# Reading a minibinder's interface with a bacterial NIPSNAP protein

The surface this binder covers, on a bacterial NIPSNAP domain-containing protein, combines a largely hydrophobic helical patch, a cluster of arginines and the exposed edge of a β-strand. The binder is a 74-residue miniprotein.

Target sequence: MYYEMRTYTLKVGTVKEYLKHFEEVGLPVISKYAKLVGWWYSEIGELNQIIHIWAYESLDDRTERRTALYRDKAWLEEFIPVAFPMLLRQESVLMRPADFSPIK

Starting binder: MGKQLDKYSPSQRRRFEAHVADFRAENRDEVEAGKITRKHVYIFLMIAGDDLAKDEPLEYSEEFTEEVLEILSQ

In silico complex, binder last:
Amino acid sequence: MYYEMRTYTLKVGTVKEYLKHFEEVGLPVISKYAKLVGWWYSEIGELNQIIHIWAYESLDDRTERRTALYRDKAWLEEFIPVAFPMLLRQESVLMRPADFSPIK
Amino acid sequence: MGKQLDKYSPSQRRRFEAHVADFRAENRDEVEAGKITRKHVYIFLMIAGDDLAKDEPLEYSEEFTEEVLEILSQ
């Protein structure tokens, strides 16, 4: 399994709005293509961040699923135009589990 | 080229330019008609960012959105 940790820094005061839009619009769409492991938002430390982790069987599986997502009209026309303007910074780490990890 | 693009690695710049070429090929009629919008830019950057952020963090701003709008409109 490969895991992608995505860290977004959002405009000040927009985390609640982003979470609502993702839950109502984004999640029903992206769930058809990708497996969400978990979603967090910063409480202390660097604020206005969301952190979300996705699971893929391989790098090819990730490419295939992300390509299909970016062809989905609801993703392109309903999710992205509202979500993207809140985004200030994005980072991504593609990870493999250590042998002792409880999630493998 | 804009200030944000100056921060890209050579690999990120090459990939960004490939995404621009793909966008222009897919949206030729709109580009020629002068009808590229901020919505096009948002979609473009979300797609390109998924590819580019694997190497280095990406930052966005209204200034960068305007720079990309100009680039995509050419």

The binder's second helix lies across the target's patch, formed by Tyr70, Leu76, Ile80, Pro81, Phe84 and Pro85, and reaches its Arg6, Arg62 and Arg66. A short binder strand runs alongside target residues Leu88 to Gln90.

Each trial makes one mutation in the running best, initially the starting binder, and is compared with it. All structures and outcomes here are computed rather than measured, so real binding may differ.

## 1. Ile43 to Lys

Binder Ile43, on the second helix, rests against the target's Leu76. Changing it to lysine is predicted to impair binding. Lysine still reaches Leu76, but a flexible, charged side chain is probably a poorer partner for leucine than branched, oily isoleucine.

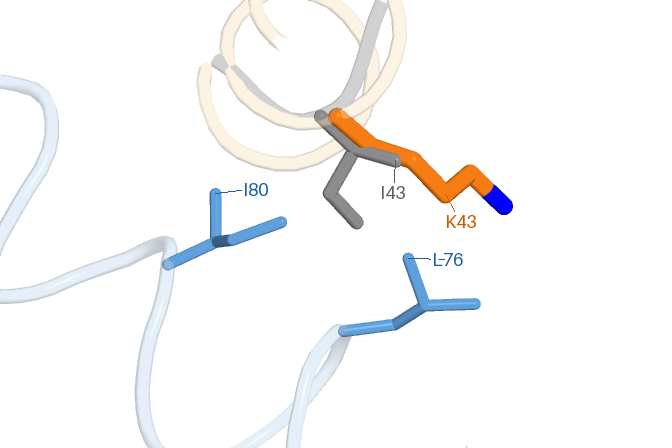
Ile43 to Lys, with the old side chain in gray, the new one in orange, and target residues Leu76 and Ile80 in blue. Each close-up shows one of several predicted models, with close polar atoms joined by dashes; a bond that most other predictions lack is treated as absent in the text.

## 2. Leu58 to Trp

In the binder's strand, Leu58 touches the target's Gln90, and their backbones share a hydrogen bond. With tryptophan here, predicted binding is reduced. The backbone bond survives, but the large ring makes no steady packing contact and may be too bulky and rigid for this spot.

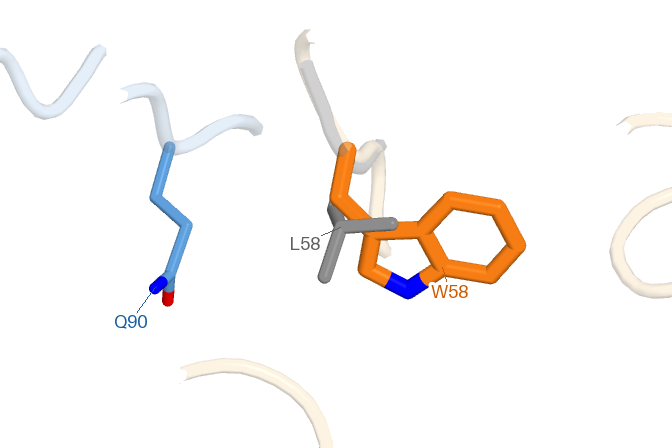
Leu58 to Trp beside the target's Gln90.

## 3. Tyr42 to Glu

The binder's helix sets Tyr42 against target Phe84 and Pro85. The glutamate variant is expected to be a much weaker binder. Glu42 keeps Phe84 but loses Pro85, and contacts shift elsewhere along the helix. The likely cost is trading a broad aromatic ring for a charge on a nonpolar surface.

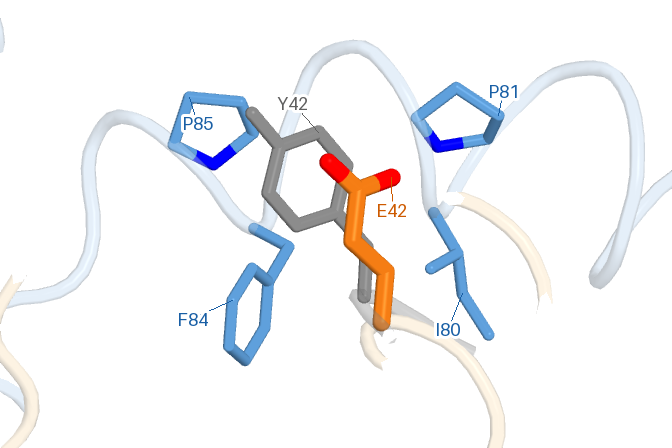
Tyr42 to Glu with target residues Ile80, Pro81, Phe84 and Pro85.

## 4. Tyr60 to Phe

Tyr60, on the binder's strand, nestles among target Phe84, Leu87, Leu88 and Gln90, hydrogen bonding to Gln90 and pairing its backbone with Leu88. Phenylalanine, which lacks only the hydroxyl, is disfavored by the calculation. It holds the other contacts but neither touches nor bonds to Gln90, suggesting that the hydroxyl helps secure the ring.

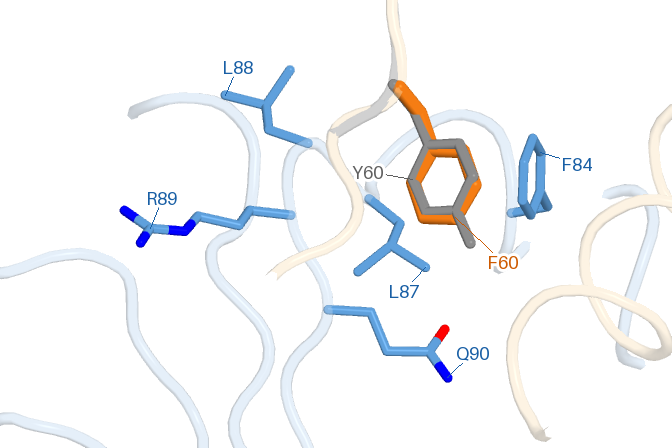
Tyr60 to Phe amid the target's Phe84, Leu87, Leu88, Arg89 and Gln90.

## 5. Asp6 to Glu

Binder Asp6 sits in a loop with no lasting contact with the target. Lengthening it to glutamate leaves predicted binding essentially unchanged. The new side chain has the same charge and also stays clear of the target. Asp6 is retained.

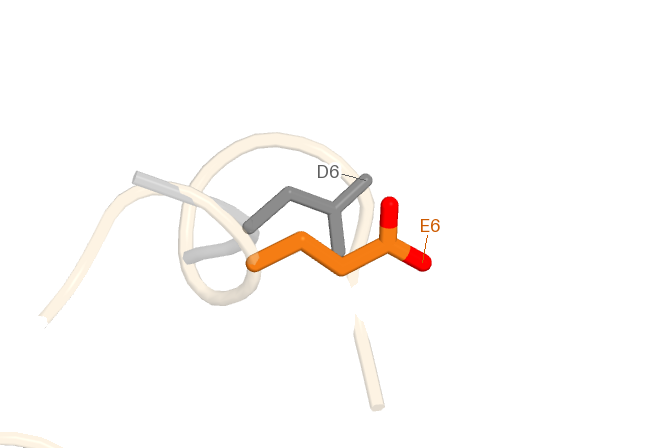
Asp6 to Glu, with no target residue near enough to draw.

## 6. Gly49 to Ala

Gly49, in the binder's second helix, makes a backbone hydrogen bond to target Gln90. Adding alanine's methyl group is predicted to diminish binding. Ala49 touches Gln90 without that bond, and binder Ala53 loses its own contact with Gln90. Alanine usually suits a helix better than glycine, but here it may crowd a close approach.

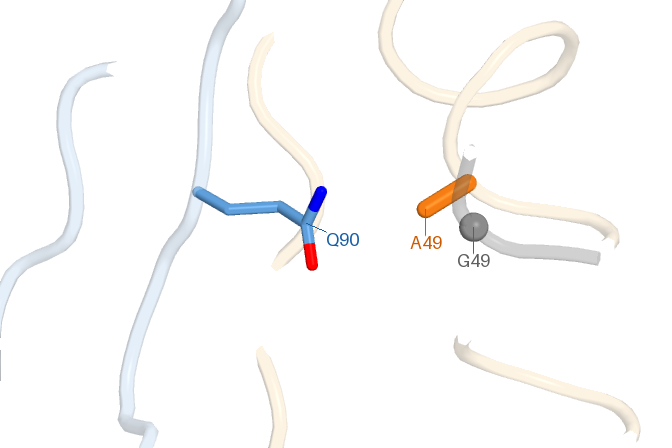
Gly49 to Ala next to the target's Gln90.

## 7. Asp50 to Tyr

From the same helix, binder Asp50 forms salt bridges with target Arg6, Arg62 and Arg66, leans on Arg66 and Tyr70, and lies near the like-charged Glu4. Tyrosine is predicted to impair binding severely. Its ring lies against Arg6 and Arg66, but the salt bridges vanish, as does binder Gly49's bond to Gln90. Neutral contact seems a poor substitute for a negative charge among these arginines.

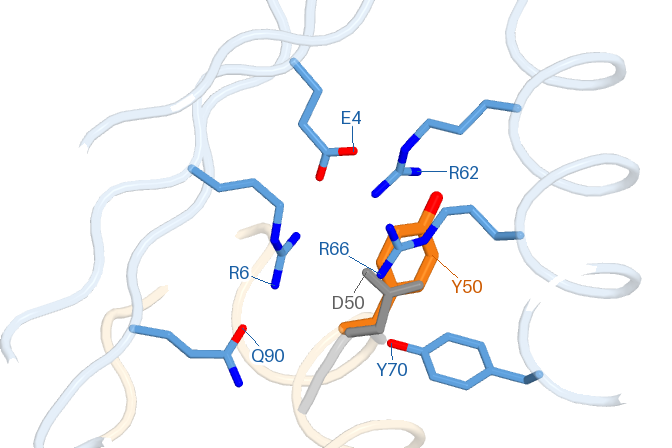
Asp50 to Tyr with target residues including Arg6, Arg62, Arg66 and Tyr70.

## 8. Leu58 to Met

Binder Leu58, which touches target Gln90 and pairs with its backbone, now becomes methionine. Predicted binding is improved, and this variant becomes the running best.

Like tryptophan, methionine keeps only the backbone bond. Binder Gly49 also loses its bond to Gln90, and some packing along the strand drops away, so the contacts do not explain the gain. Perhaps a slim, unbranched chain fits more easily than leucine or tryptophan.

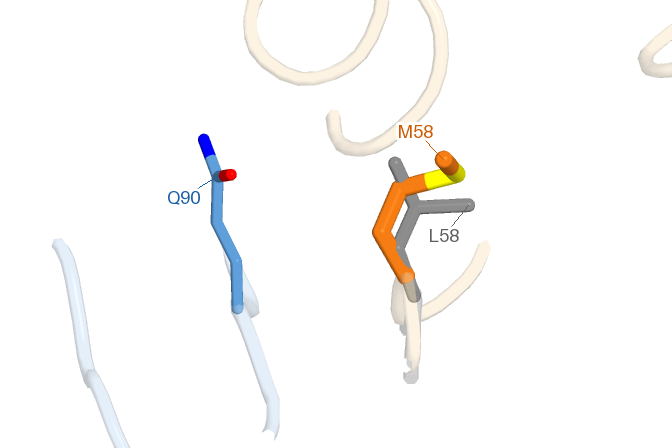
Leu58 to Met alongside the target's Gln90.

## 9. Tyr60 to Phe

With Met58 in place, binder Tyr60 contacts target Phe84, Leu87 and Leu88 and still hydrogen bonds to Gln90. The phenylalanine version is expected to be a weaker binder. Backbone pairing with Leu88 persists, but packing against it is lost, along with the Gln90 bond. The missing hydroxyl is again the likely cause.

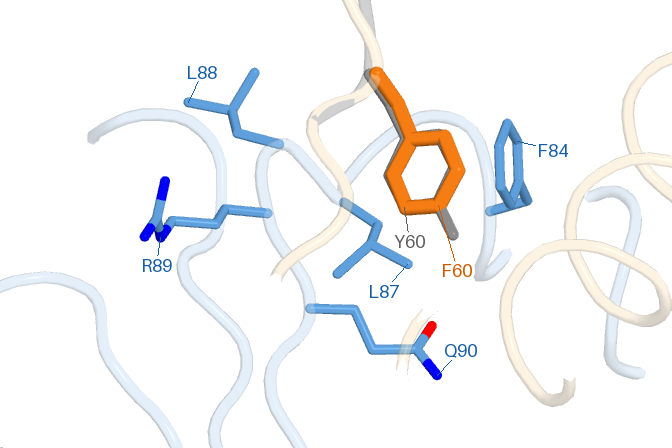
Tyr60 to Phe near target Phe84, Leu87, Leu88 and Gln90.

## 10. Met46 to Ala

Met46 projects from the binder's helix onto target Ile80 and Phe84. Trimming it to alanine is predicted to boost binding, so Ala46 joins Met58 in the running best. Despite its size, alanine keeps both contacts and also meets the target's Tyr70. A small, helix-friendly residue may let the helix settle more comfortably against the patch.

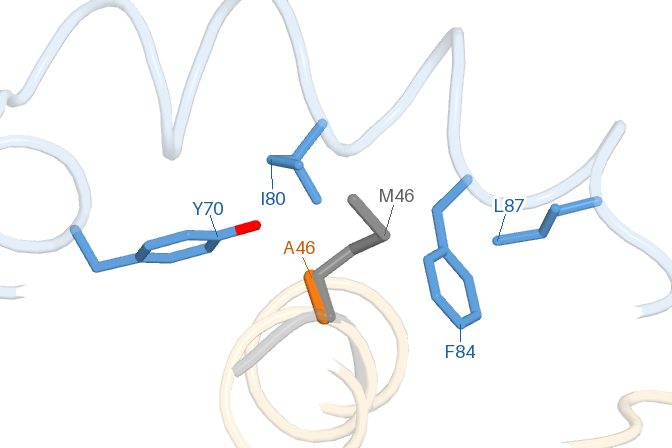
Met46 to Ala facing the target's Tyr70, Ile80, Phe84 and Leu87.

## 11. Asp6 to Ala

The binder's loop residue Asp6, still without a steady target partner, is changed to alanine. The calculation shows no real preference, and the running best stays as it is. Alanine finds no partner either, so charge here appears to matter little.

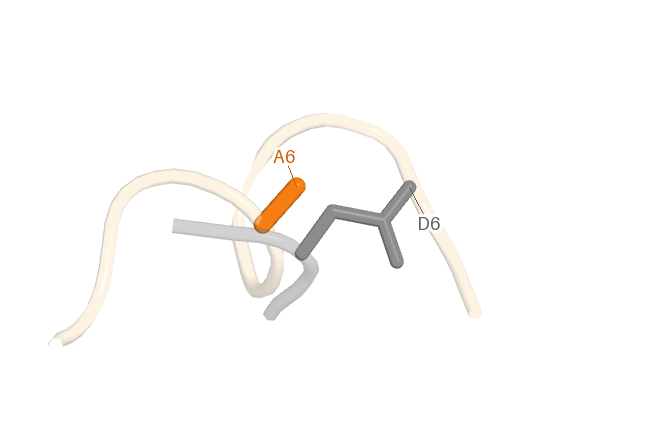
Asp6 to Ala, too far from the target for any of its residues to appear.

## 12. Tyr60 to Met

In the running best, binder Tyr60 sits against target Phe84, Leu87, Leu88 and Gln90, with its hydrogen bonds intact. Methionine is strongly disfavored by the calculation. It keeps the hydrophobic neighbors and backbone pairing and reaches Arg89, but lets go of Gln90. A flexible chain probably cannot replace a rigid ring with a polar tip.

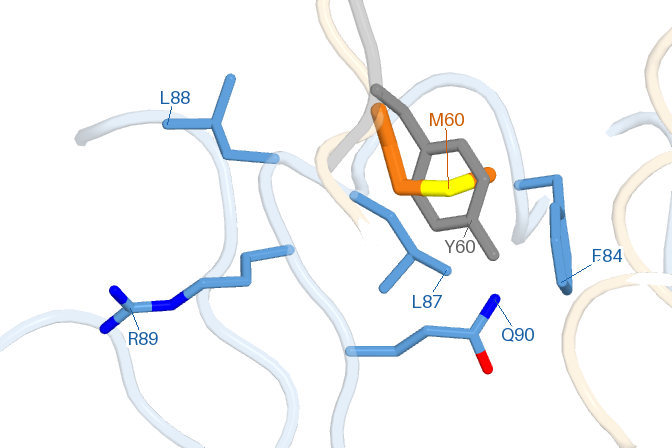
Tyr60 to Met among target Phe84, Leu87, Leu88, Arg89 and Gln90.

## 13. Asp50 to Leu

Binder Asp50, salt bridged to the target's Arg6, Arg62 and Arg66, is replaced by leucine. Predicted binding is reduced. Leu50 touches Arg6 and makes a backbone hydrogen bond to Gln90, but has no charge to offer. As with tyrosine, losing the salt bridges apparently outweighs any relief from repulsion by target Glu4.

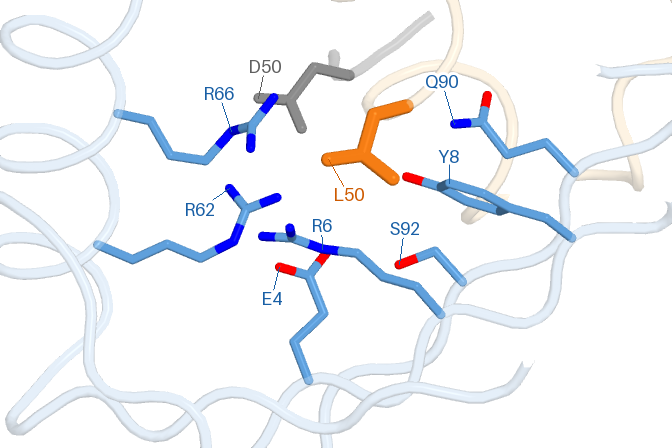
Asp50 to Leu with target residues including Glu4, Arg6, Arg62, Arg66 and Gln90.

## 14. Tyr60 to Phe

Binder Tyr60, bonded to target Gln90 and lodged against Phe84, Leu87 and Leu88, becomes phenylalanine in the design carrying both Met58 and Ala46. The mutation is predicted to diminish binding sharply. The ring still touches Gln90 but cannot hydrogen bond to it, and it no longer packs against Leu88. Every replacement of Tyr60 loses that Gln90 bond, making it the likeliest common cause, though the contacts leave unclear why phenylalanine costs more here.

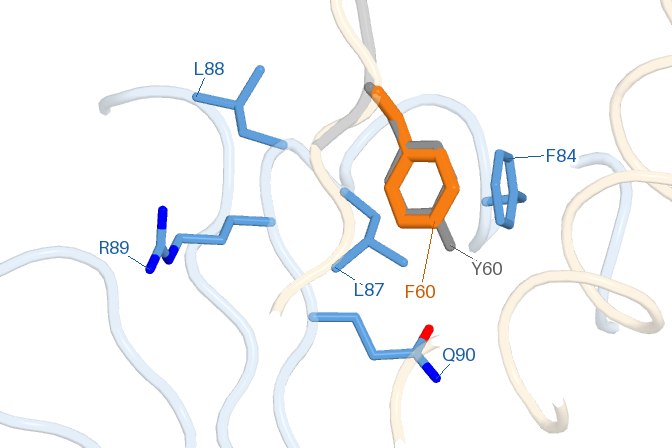
Tyr60 to Phe beside the target's Phe84 and its stretch from Leu87 to Gln90.

## 15. Lys39 to Val

Early in the binder's second helix, Lys39 lies against target Glu77 and Pro81. With valine, predicted binding is about the same, and lysine stays. Valine contacts only Pro81, which suggests that reaching Glu77 adds little.

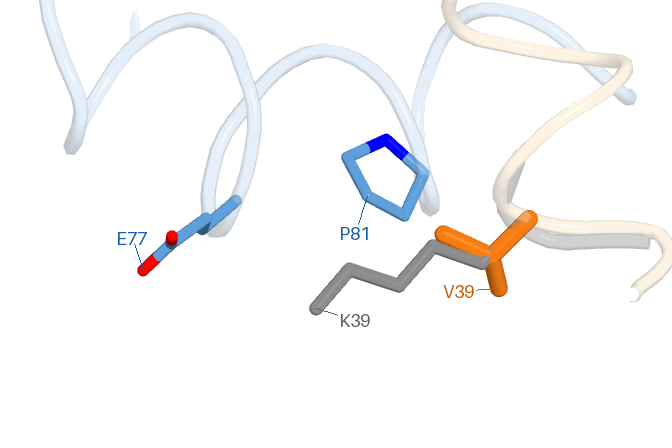
Lys39 to Val with the target's Glu77 and Pro81.

## 16. Glu59 to Val

In the running best, Glu59 on the binder's strand forms a salt bridge with target Arg89. Valine is predicted to improve binding and is carried forward. It only grazes Leu88 and Arg89, so new contacts hardly account for the result. One possibility is that β-branched valine steadies the strand, which could be worth more than an exposed salt bridge.

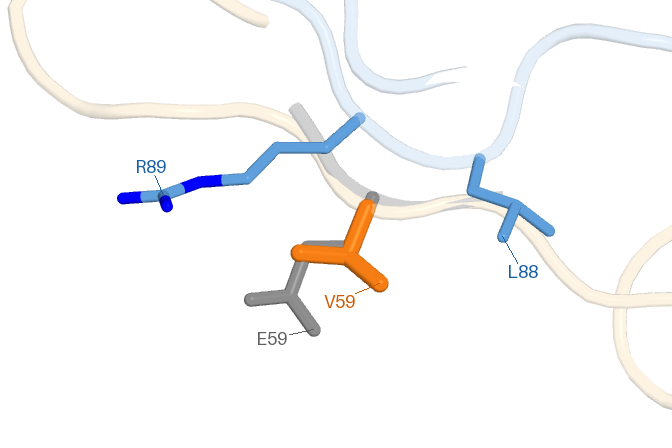
Glu59 to Val opposite the target's Leu88 and Arg89.

## The resulting design

The best design overall combines Met46 to Ala, Leu58 to Met and Glu59 to Val. It is expected to be a much stronger binder than the start, and its interface is predicted with confidence.

Final binder: MGKQLDKYSPSQRRRFEAHVADFRAENRDEVEAGKITRKHVYIFLAIAGDDLAKDEPMVYSEEFTEEVLEILSQ

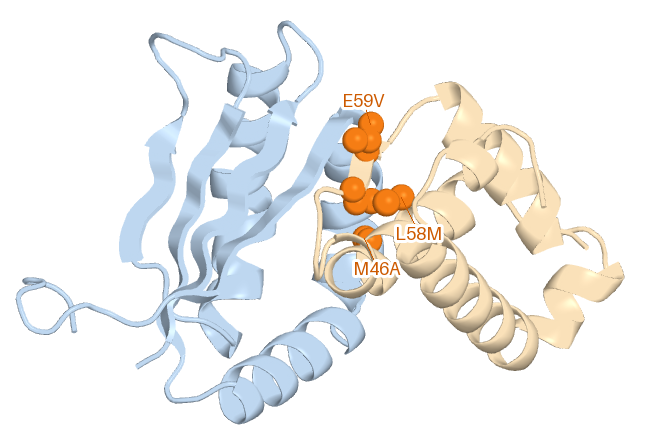
The final complex, with the target in pale blue, the binder in pale orange, and side chains that differ from the start as orange spheres.

## What this target wants from a binder

The predictions favor three anchors on the binder: aromatic Tyr42 over the target's Phe84 and Pro85, negatively charged Asp50 among its Arg6, Arg62 and Arg66, and Tyr60, whose ring meets Phe84 and Leu87 while its hydroxyl can bond to Gln90.

Around these, they favor small residues where the binder's helix comes close, alanine at 46 and glycine at 49, with hydrophobic isoleucine at 43. The binder's strand, paired with the backbone of target Leu88 and Gln90, fares best with methionine at 58 and valine at 59. Binder positions 6 and 39 tolerate the mutations tried.

The changes to avoid, by these predictions, are charged residues at binder positions 42 and 43, a neutral residue at 50, added bulk at 49, a large ring at 58, and any replacement at 60 that gives up the hydrogen bond to the target's Gln90.